# An antibody Fv against a bacterial plasmid stabilization protein

The target was a bacterial plasmid stabilization system protein. Its binding site spanned a helical face, neighbouring strands and an acidic C-terminal stretch.

Target sequence: MAYRIKKRPQVIRDLIELATYIAENNLEASEQFLRAAEETFQQLAKLPMMGKICQFKNPLLTNIRQQAVKGFRRYLIFYRLSESEIEIVRVLHGSRDLEAILENDLTEDENELS

Starting Fv: VH: QVQLQESGPGLVKPSETLSLTCTVSGFSISSNILHWVRQAPGKGLEWLGVIGHGLITYYNTPFTSRLTISVDTSKNQFSLKLSSVTAADTAVYYCAREGKDKFDHWGQGTLVTVSS VL: EIVLTQSPDFQSVTPKEKVTITCRASQSISSRLHWYQQKPDQSPKLLIKHNSTLESGIPSRFSGSGSGTDFTLTINSLEAEDAATYYCQQRYVIPITFGQGTKLEIK

Predicted starting complex, target first:
């Protein structure tokens, strides 16, 4: 029923950097963010289709879904689906150049796998 | 110059808590990502977990109920506690700093033996 | 968890020979594989990241190749100082995992 969650190691750095940024103004919110991110990962495992398909121009990015962290709508989880697994690729603030960041990550995958 | 050094008791009795400290110099713990890795005698390396600035921890699945990683920024130290140890926890324990998608610095390692 | 299986476990080699060590992953890891060297009583030392990128200060006789599930570390013209244990590491997904190691000794 539930999909298995795989996280790229970059996700740890993403979460640490975002939580650190939030903590500069609100330590409690930073802790809430980390709990909410984990809750959202678990919810995605149960409902893998709940995130929106990203509408990026690059065809290498047609398989990416996005889901806001619960209660933190500007913080987006980017993930891919496979048969019974969810691969968490990045967690990013929505103000960043999302397509450029993901393009770099997935171009590396395309070159290495294909 | 970046340095990491593990310290703690070399012998721990079964069922007790293994407690180690990594003292760092040449960089600030608060702006870095730090890992614990262990190596049982004659075996491969096993990743235990990671901490970022004391706010964020991820533990390898077998250790989620027994492992605590924590930070003391005032002493430039981070620590590992592993509860309810058995002989299977006998290993050399390393602390390591995360660079850009790699462990760029390691401590020298400290052997912990679990024995009655 | 992604299991990395190295081959051989042990190899006795002559200086100046070409040495090949393999690492097989239990599932595709793209090219997100690193190679480490570890000498007795020392911490691991990174040789190659992302399958084929040599770390600064590592001699060019070391090279890496492969992708997906099958990876190879090659030492062209072995030197005595290369006697060590070699580990592959995947960084595709958490938990980070290592191969069981390949020990090289000098004949």
């Amino acid at each position: 029923m539930a999909y298995r969650i795989k996280k790229r190691p970059q996700v740890i750095r993403d979460l640490i950097e975002l939580a650190t940024y939030i903590a500069e103004n609100n330590l409690e919110a930073s802790e809430q963010f980390l709990r909410a991110a984990e809750e959202t990962f678990q919810q995605l495992a149960k409902l893998p289709m709940m995130g929106k398909i990203c509408q990026f121009k690059n065809p290498l990015l047609t398989n990416i879904r996005q889901q806001a962290v619960k209660g933190f709508r500007r913080y987006l989880i980017f993930y891919r689906l496979s048969e019974s697994e969810i691969e968490i690729v990045r967690v990013l603030h929505g103000s960043r150049d999302l397509e450029a960041i993901l393009e770099n990550d997935l171009t590396e995958d395309e070159n290495e796998l294909s | 110059q970046v340095q990491l050094q593990e310290s703690g008791p070399g012998l721990v009795k079964p069922s007790e808590t293994l407690s180690l400290t990594c003292t760092v110099s040449g960089f600030s713990i608060s702006s870095n990502i730090l890992h614990w890795v262990r190596q049982a005698p004659g075996k491969g390396l096993e990743w235990l977990g990671v901490i970022g600035h004391g706010l964020i921890t991820y533990y390898n699945t077998p250790f989620t109920s027994r492992l605590t990683i924590s930070v003391d920024t005032s002493k430039n130290q981070f620590s590992l506690k592993l509860s309810s140890v058995t002989a299977a926890d006998t290993a050399v324990y390393y602390c390591a700093r995360e660079g850009k998608d790699k462990f760029d610095h390691w401590g020298q390692g400290t052997l912990v033996t679990v024995s009655s | 968890e992604i299991v990395l299986t190295q081959s051989p476990d042990f190899q006795s080699v002559t200086p100046k020979e070409k040495v090949t060590i393999t690492c097989r992953a239990s599932q595709s890891i793209s090219s997100r594989l690193h190679w480490y060297q570890q000498k007795p009583d020392q911490s691991p030392k990174l040789l190659i990241k992302h399958n084929s990128t040599l770390e600064s200060g590592i001699p060019s006789r070391f090279s890496g190749s492969g992708s997906g599930t099958d990876f190879t570390l090659t030492i062209n013209s072995l030197e005595a100082e290369d006697a060590a244990t070699y580990y592959c590491q995947q960084r595709y997904v958490i938990p980070i995992t290592f191969g069981q190691g390949t020990k090289l000794e000098i004949k």

H: and L: mark the binder's heavy and light chains, and unprefixed residues are the target's. Numbering is sequential along each chain. Initially, the heavy chain covered I12, R13, I16 and L34, while the light chain met K6 through P9, E87, D109 and E112.

All structures and binding outcomes here were computed, not measured. Each round applied one or more swaps to the reference, the best design so far.

## CDR-H2 and the light-chain loops

In round 1, H:L55D seemed to hurt predicted binding badly. The leucine had grazed A23, L27 and L34, and the variant could not be placed reliably. A carboxylate probably suited those nonpolar neighbours poorly.

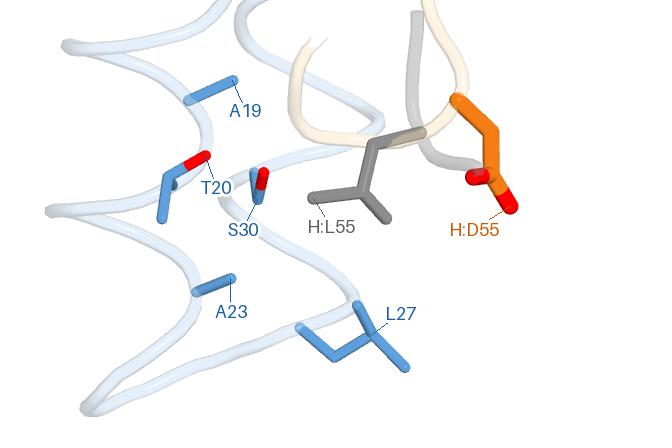
H:L55D overlaid on the earlier pose near A23 and L27, with the old side chain gray, the new one orange and target residues blue. Here and below, any dashes link polar atoms that lie close in one sampled model; only those that persist from model to model count as bonds in the text.

Carrying L:V93K in round 2, the binder was predicted to bind far worse than the reference. Valine had rested against K6 and K7, so another lysine may have been repelled. No dependable complex emerged.

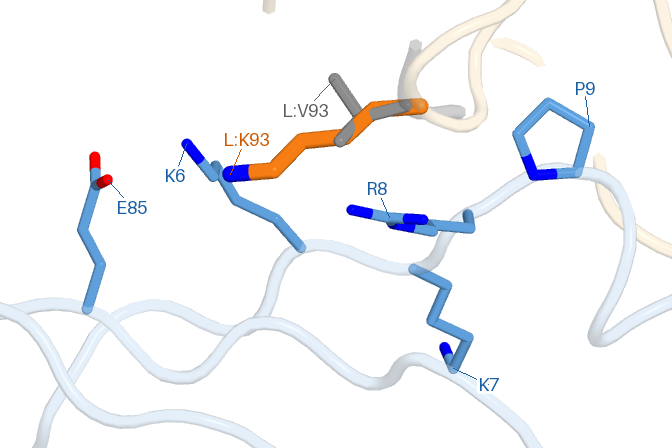
L:V93K overlaid on the earlier pose near K6, K7 and R8.

Computed affinity following L:R32Q in round 3 turned out far lower. Despite lying near R8, the arginine had formed a salt bridge with D109, which neutral glutamine could not replace. The variant's placement was uncertain.

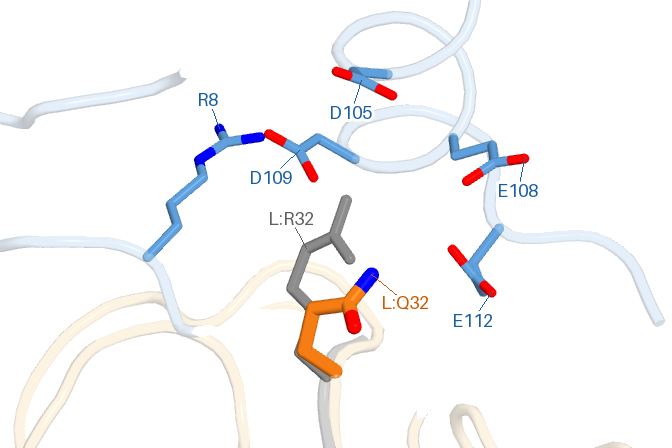
L:R32Q with R8, E108 and D109.

The expected effect of H:L55T and H:G99Y in round 4 was much weaker binding. H:L55 had bordered nonpolar residues, and the H:G99 backbone had hydrogen-bonded to R13. Without a trustworthy new structure, neither swap could be singled out.

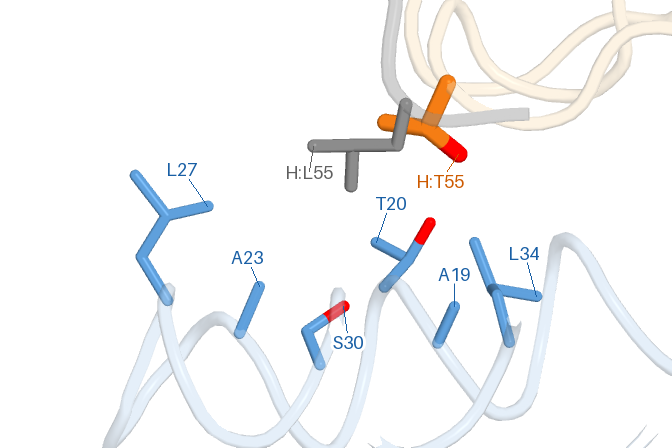
H:L55T overlaid on the earlier pose near A23, L27 and L34.

Round 5 combined H:G52F, H:E98Y and L:R91Y, which appeared to damage modelled binding severely. The original residues had lightly touched I16, R13 and P9, respectively. Three aromatic rings may have crowded the interface, though no reliable structure showed this.

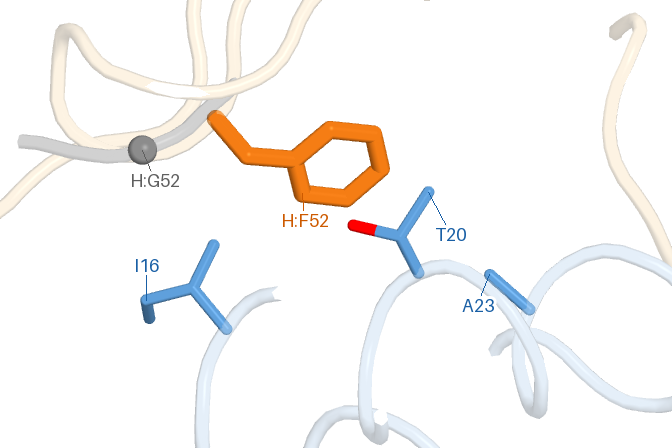
H:G52F with I16, T20 and A23.

With L:R32S in round 6, the binder was expected to bind far worse than the reference. It found no convincing placement. Serine, like glutamine, removed the charge that had paired with D109, suggesting that this pairing mattered.

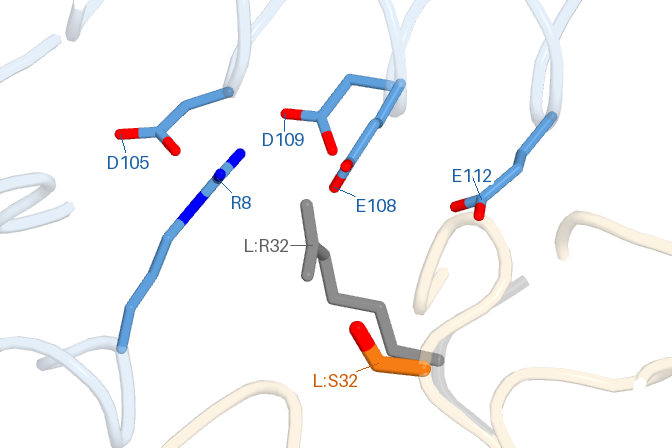
L:R32S overlaid on the earlier pose near R8 and D109.

## The strands and the acidic stretch

Predicted affinity after L:V93F in round 7 came out higher, and this design became the reference. Valine had contacted K6 and K7, whereas phenylalanine lay against K6, R8 and E87. The ring plausibly covered the aliphatic stems of these charged residues without adding lysine's positive charge.

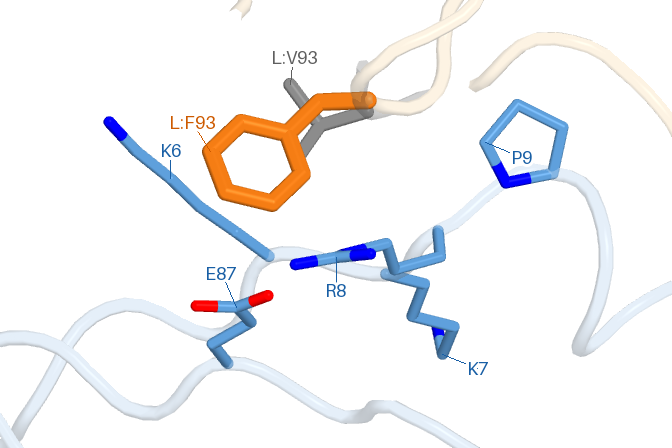
L:V93F with K6, R8 and E87.

In round 8, the computed effect of H:Y58L, L:R32N and L:R91Q was much weaker binding. The Fv sat differently. H:L58 contacted P9 and I12 but lacked tyrosine's hydrogen bond to K7, L:N32 lost the D109 salt bridge, and L:Q91 brushed R13 instead of P9. Either lost polar contact could have contributed.

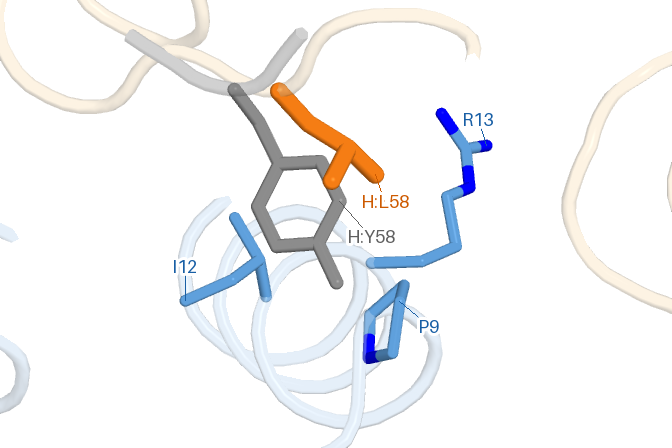
H:Y58L near P9, I12 and R13, with the old binder overlaid on the new pose.

Round 9's H:V50I and L:R32A seemed to hurt predicted binding greatly. H:V50 had only skimmed I12, while L:R32 had paired with D109. The new complex was uncertain, but the earlier single swaps made the missing arginine the likelier cause.

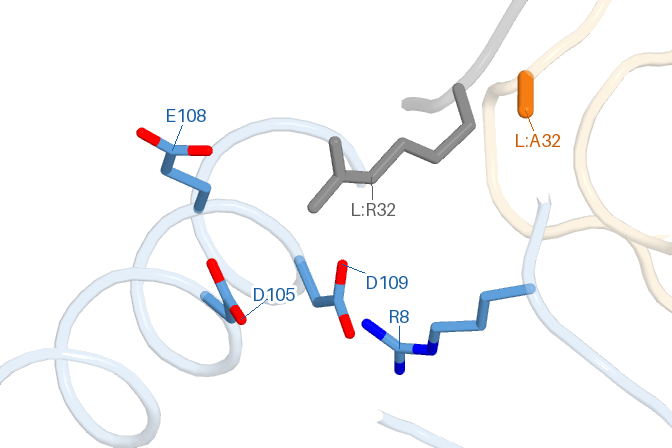
L:R32A with R8, D105 and D109.

## The helical face around R13

Carrying H:I56L, H:K100P and L:S30G in round 10, the binder was predicted to bind better, and all three swaps entered the reference. H:L56 lay against L15 and I16, where isoleucine had met I16, A19 and L34. Neither lysine nor proline at H:100 held a lasting contact, and L:G30 gave up serine's hydrogen bonds to E112 and the D109 backbone. Meanwhile, H:H53 moved from I16 and T20 to the target's A19 and S30. No single swap could be credited.

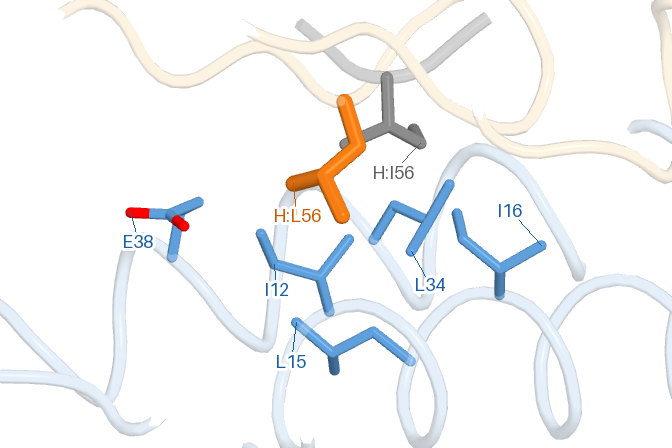
H:I56L near L15, I16 and L34, with the old binder overlaid on the new pose.

Modelled affinity following H:I33F, H:V50H and H:G99Y in round 11 turned out far lower. H:I33 had nestled against I12, R13 and I16, with H:V50 just reaching I12 and H:G99 just reaching R13. The larger replacements may not have fitted against the helix, and no credible complex resulted.

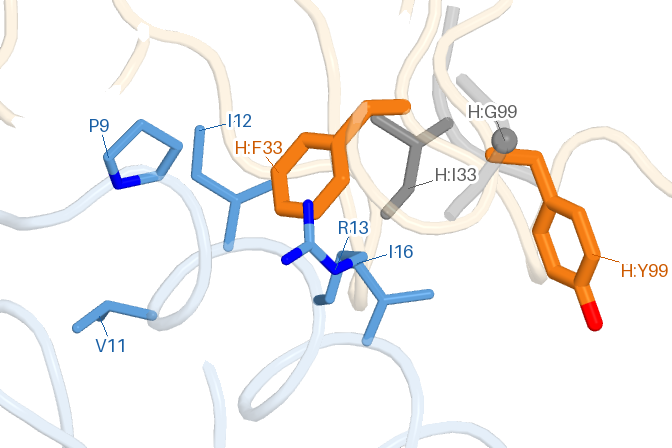
H:I33F and H:G99Y overlaid on the earlier pose near I12, R13 and I16.

In round 12, H:S31G, H:L55V and L:R91E left expected binding about the same, so the reference stood. H:G31 lost a faint T20 contact, and H:V55 kept E31 but not L34. L:E91 contacted P9 and replaced a like-charge approach to R13 with a salt bridge. However, H:D101 lost its own bridge to R13, and positive H:K102 came near that arginine. Gains and losses may have cancelled.

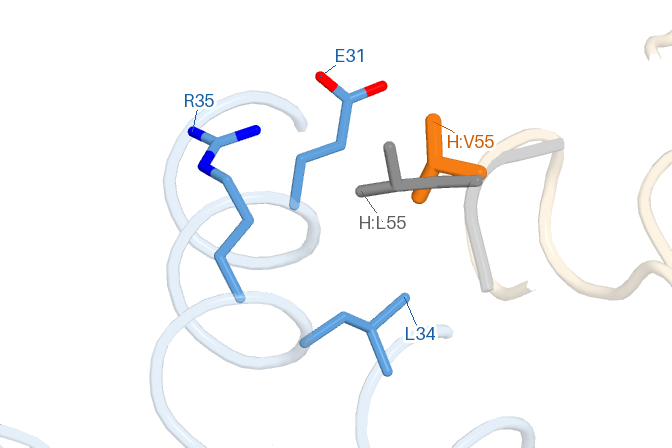
H:L55V with E31, L34 and R35.

L:R91D alone, in round 13, appeared to harm predicted binding severely. Aspartate also replaced the like-charge approach with a salt bridge to R13, but the Fv bound in a different position. That favorable local contact did not explain the loss.

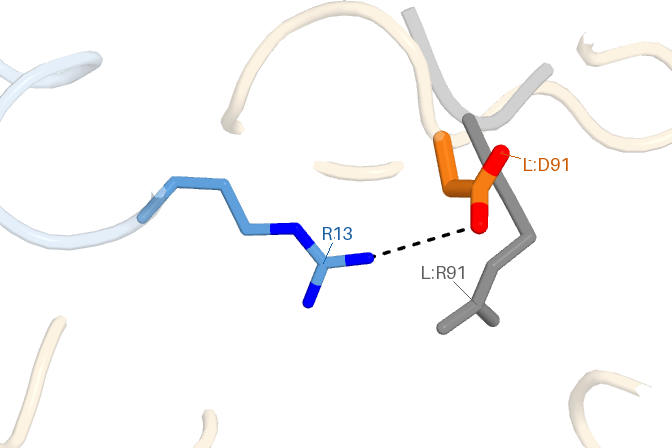
L:R91D near R13, with the old binder overlaid on the new pose.

## CDR-H2 and CDR-L3 around I12

With H:L56I, H:Y58L and L:Y92E in round 14, the binder was computed to bind far worse than the reference. H:L56 had contacted L15 and I16, H:Y58 had covered K7 and I12, and L:Y92 had lain against R8 and hydrogen-bonded to it. Losing both tyrosines may have stripped away useful surface, but the variant's structure was uncertain.

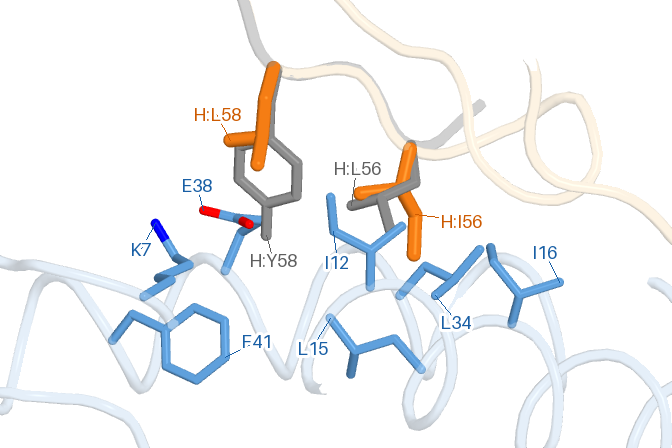
H:L56I and H:Y58L overlaid on the earlier pose near K7, I12, L15 and I16.

Predicted affinity after H:G52A and L:R91D in round 15 was far lower. Alanine met I16 more fully than glycine had, but L:D91 only grazed P9, and H:I33 lost I12 and I16. Given round 13, the aspartate was the likelier cause.

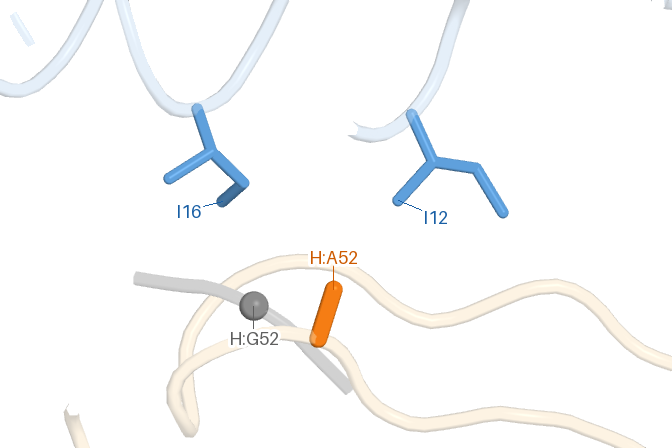
H:G52A with I12 and I16.

The modelled effect of H:G52A and H:G54K in round 16 was stronger binding, and both joined the reference. Alanine again settled against I16, and lysine formed a salt bridge with E31 where glycine had held no lasting contact. H:V50 and H:L56 gained contact with I12, while H:H53 returned to I16 from A19 and S30. Closer packing and the new charge pair may both have helped, though neither swap was tested alone.

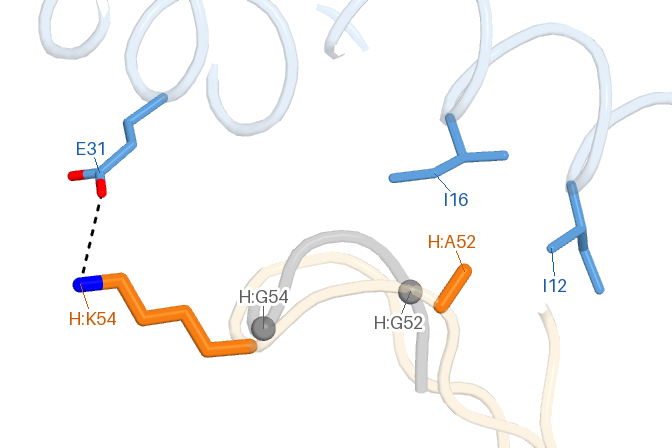
H:G52A and H:G54K with I12, I16 and E31.

Round 17's H:I33D, H:L56Y and L:R91I seemed to hurt computed binding badly. H:I33 and H:L56 had both covered I12 and I16, and L:R91 had leaned on P9. Charge or extra bulk may have disrupted this nonpolar patch, but no reliable placement was found.

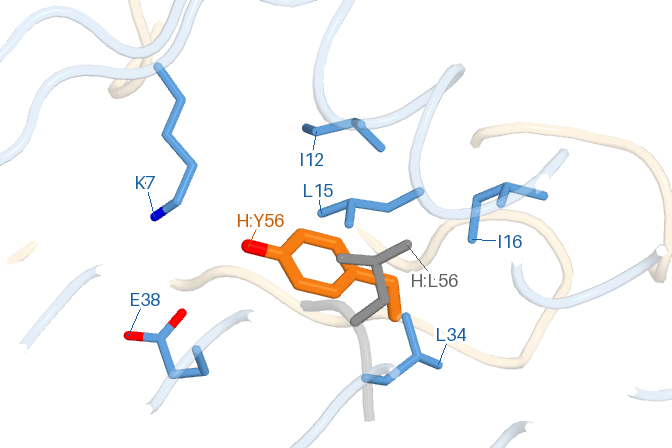
H:L56Y with I12, L15 and I16.

Carrying L:R32S and L:I94W in round 18, the binder was predicted to bind far worse than the reference. L:R32 had bridged to E108 and D109 and hydrogen-bonded to the D105 backbone. L:I94 had shared a backbone hydrogen bond with K7 and touched R8, P9 and I12. The new complex was uncertain, and since L:R32S had been damaging alone, tryptophan's effect remained unknown.

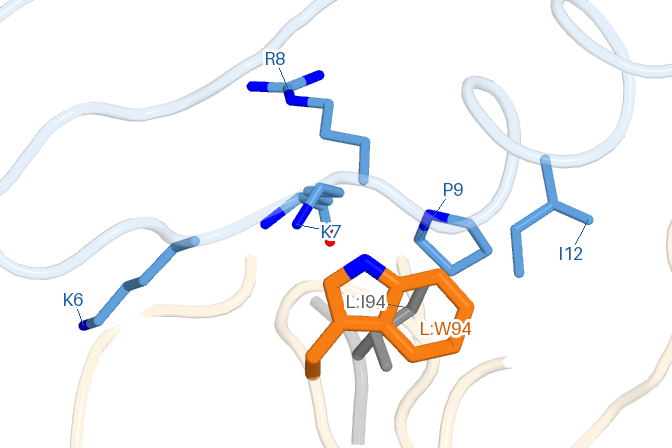
L:I94W overlaid on the earlier pose near K7, R8, P9 and I12.

## The whole interface

The best design came from round 16 and was predicted to bind far better than the start, with a confidently modelled interface. It carried H:G52A, H:G54K, H:I56L, H:K100P, L:S30G and L:V93F.

Final Fv: VH: QVQLQESGPGLVKPSETLSLTCTVSGFSISSNILHWVRQAPGKGLEWLGVIAHKLLTYYNTPFTSRLTISVDTSKNQFSLKLSSVTAADTAVYYCAREGPDKFDHWGQGTLVTVSS VL: EIVLTQSPDFQSVTPKEKVTITCRASQSIGSRLHWYQQKPDQSPKLLIKHNSTLESGIPSRFSGSGSGTDFTLTINSLEAEDAATYYCQQRYFIPITFGQGTKLEIK

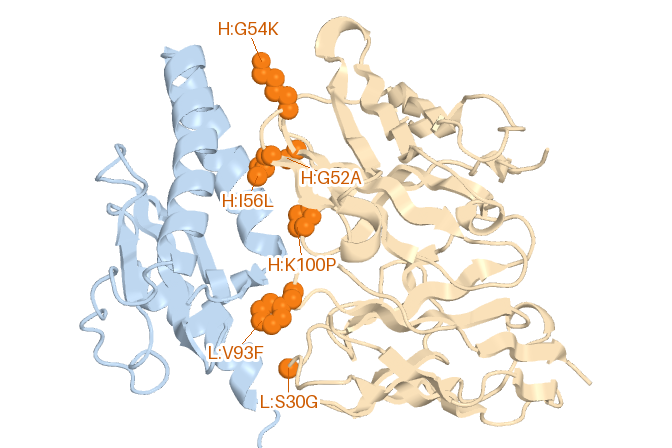
The final complex, with the target pale blue, the binder pale orange and side chains that differ from the start as orange spheres.

On the helical face, the predictions favored aliphatic cover for I12, L15 and I16 from H:I33, H:V50, H:A52 and H:L56, with H:L55 against L34. Complementary charges bordered this patch, H:K54 pairing with E31 and H:E98 with R13. Along K6 to P9, they favored aromatic side chains at H:58, L:92 and L:93, alongside L:I94 and its backbone bond to K7. Single swaps gave the clearest support to phenylalanine at L:93 and to arginine at L:32, facing the acidic stretch.

The predictions argued against neutralizing L:R32, placing lysine at L:93, or placing aspartate at H:55 or L:91. Aromatic bulk at H:33, H:52, H:56 or H:99 also fared poorly, although it was only tested alongside other swaps.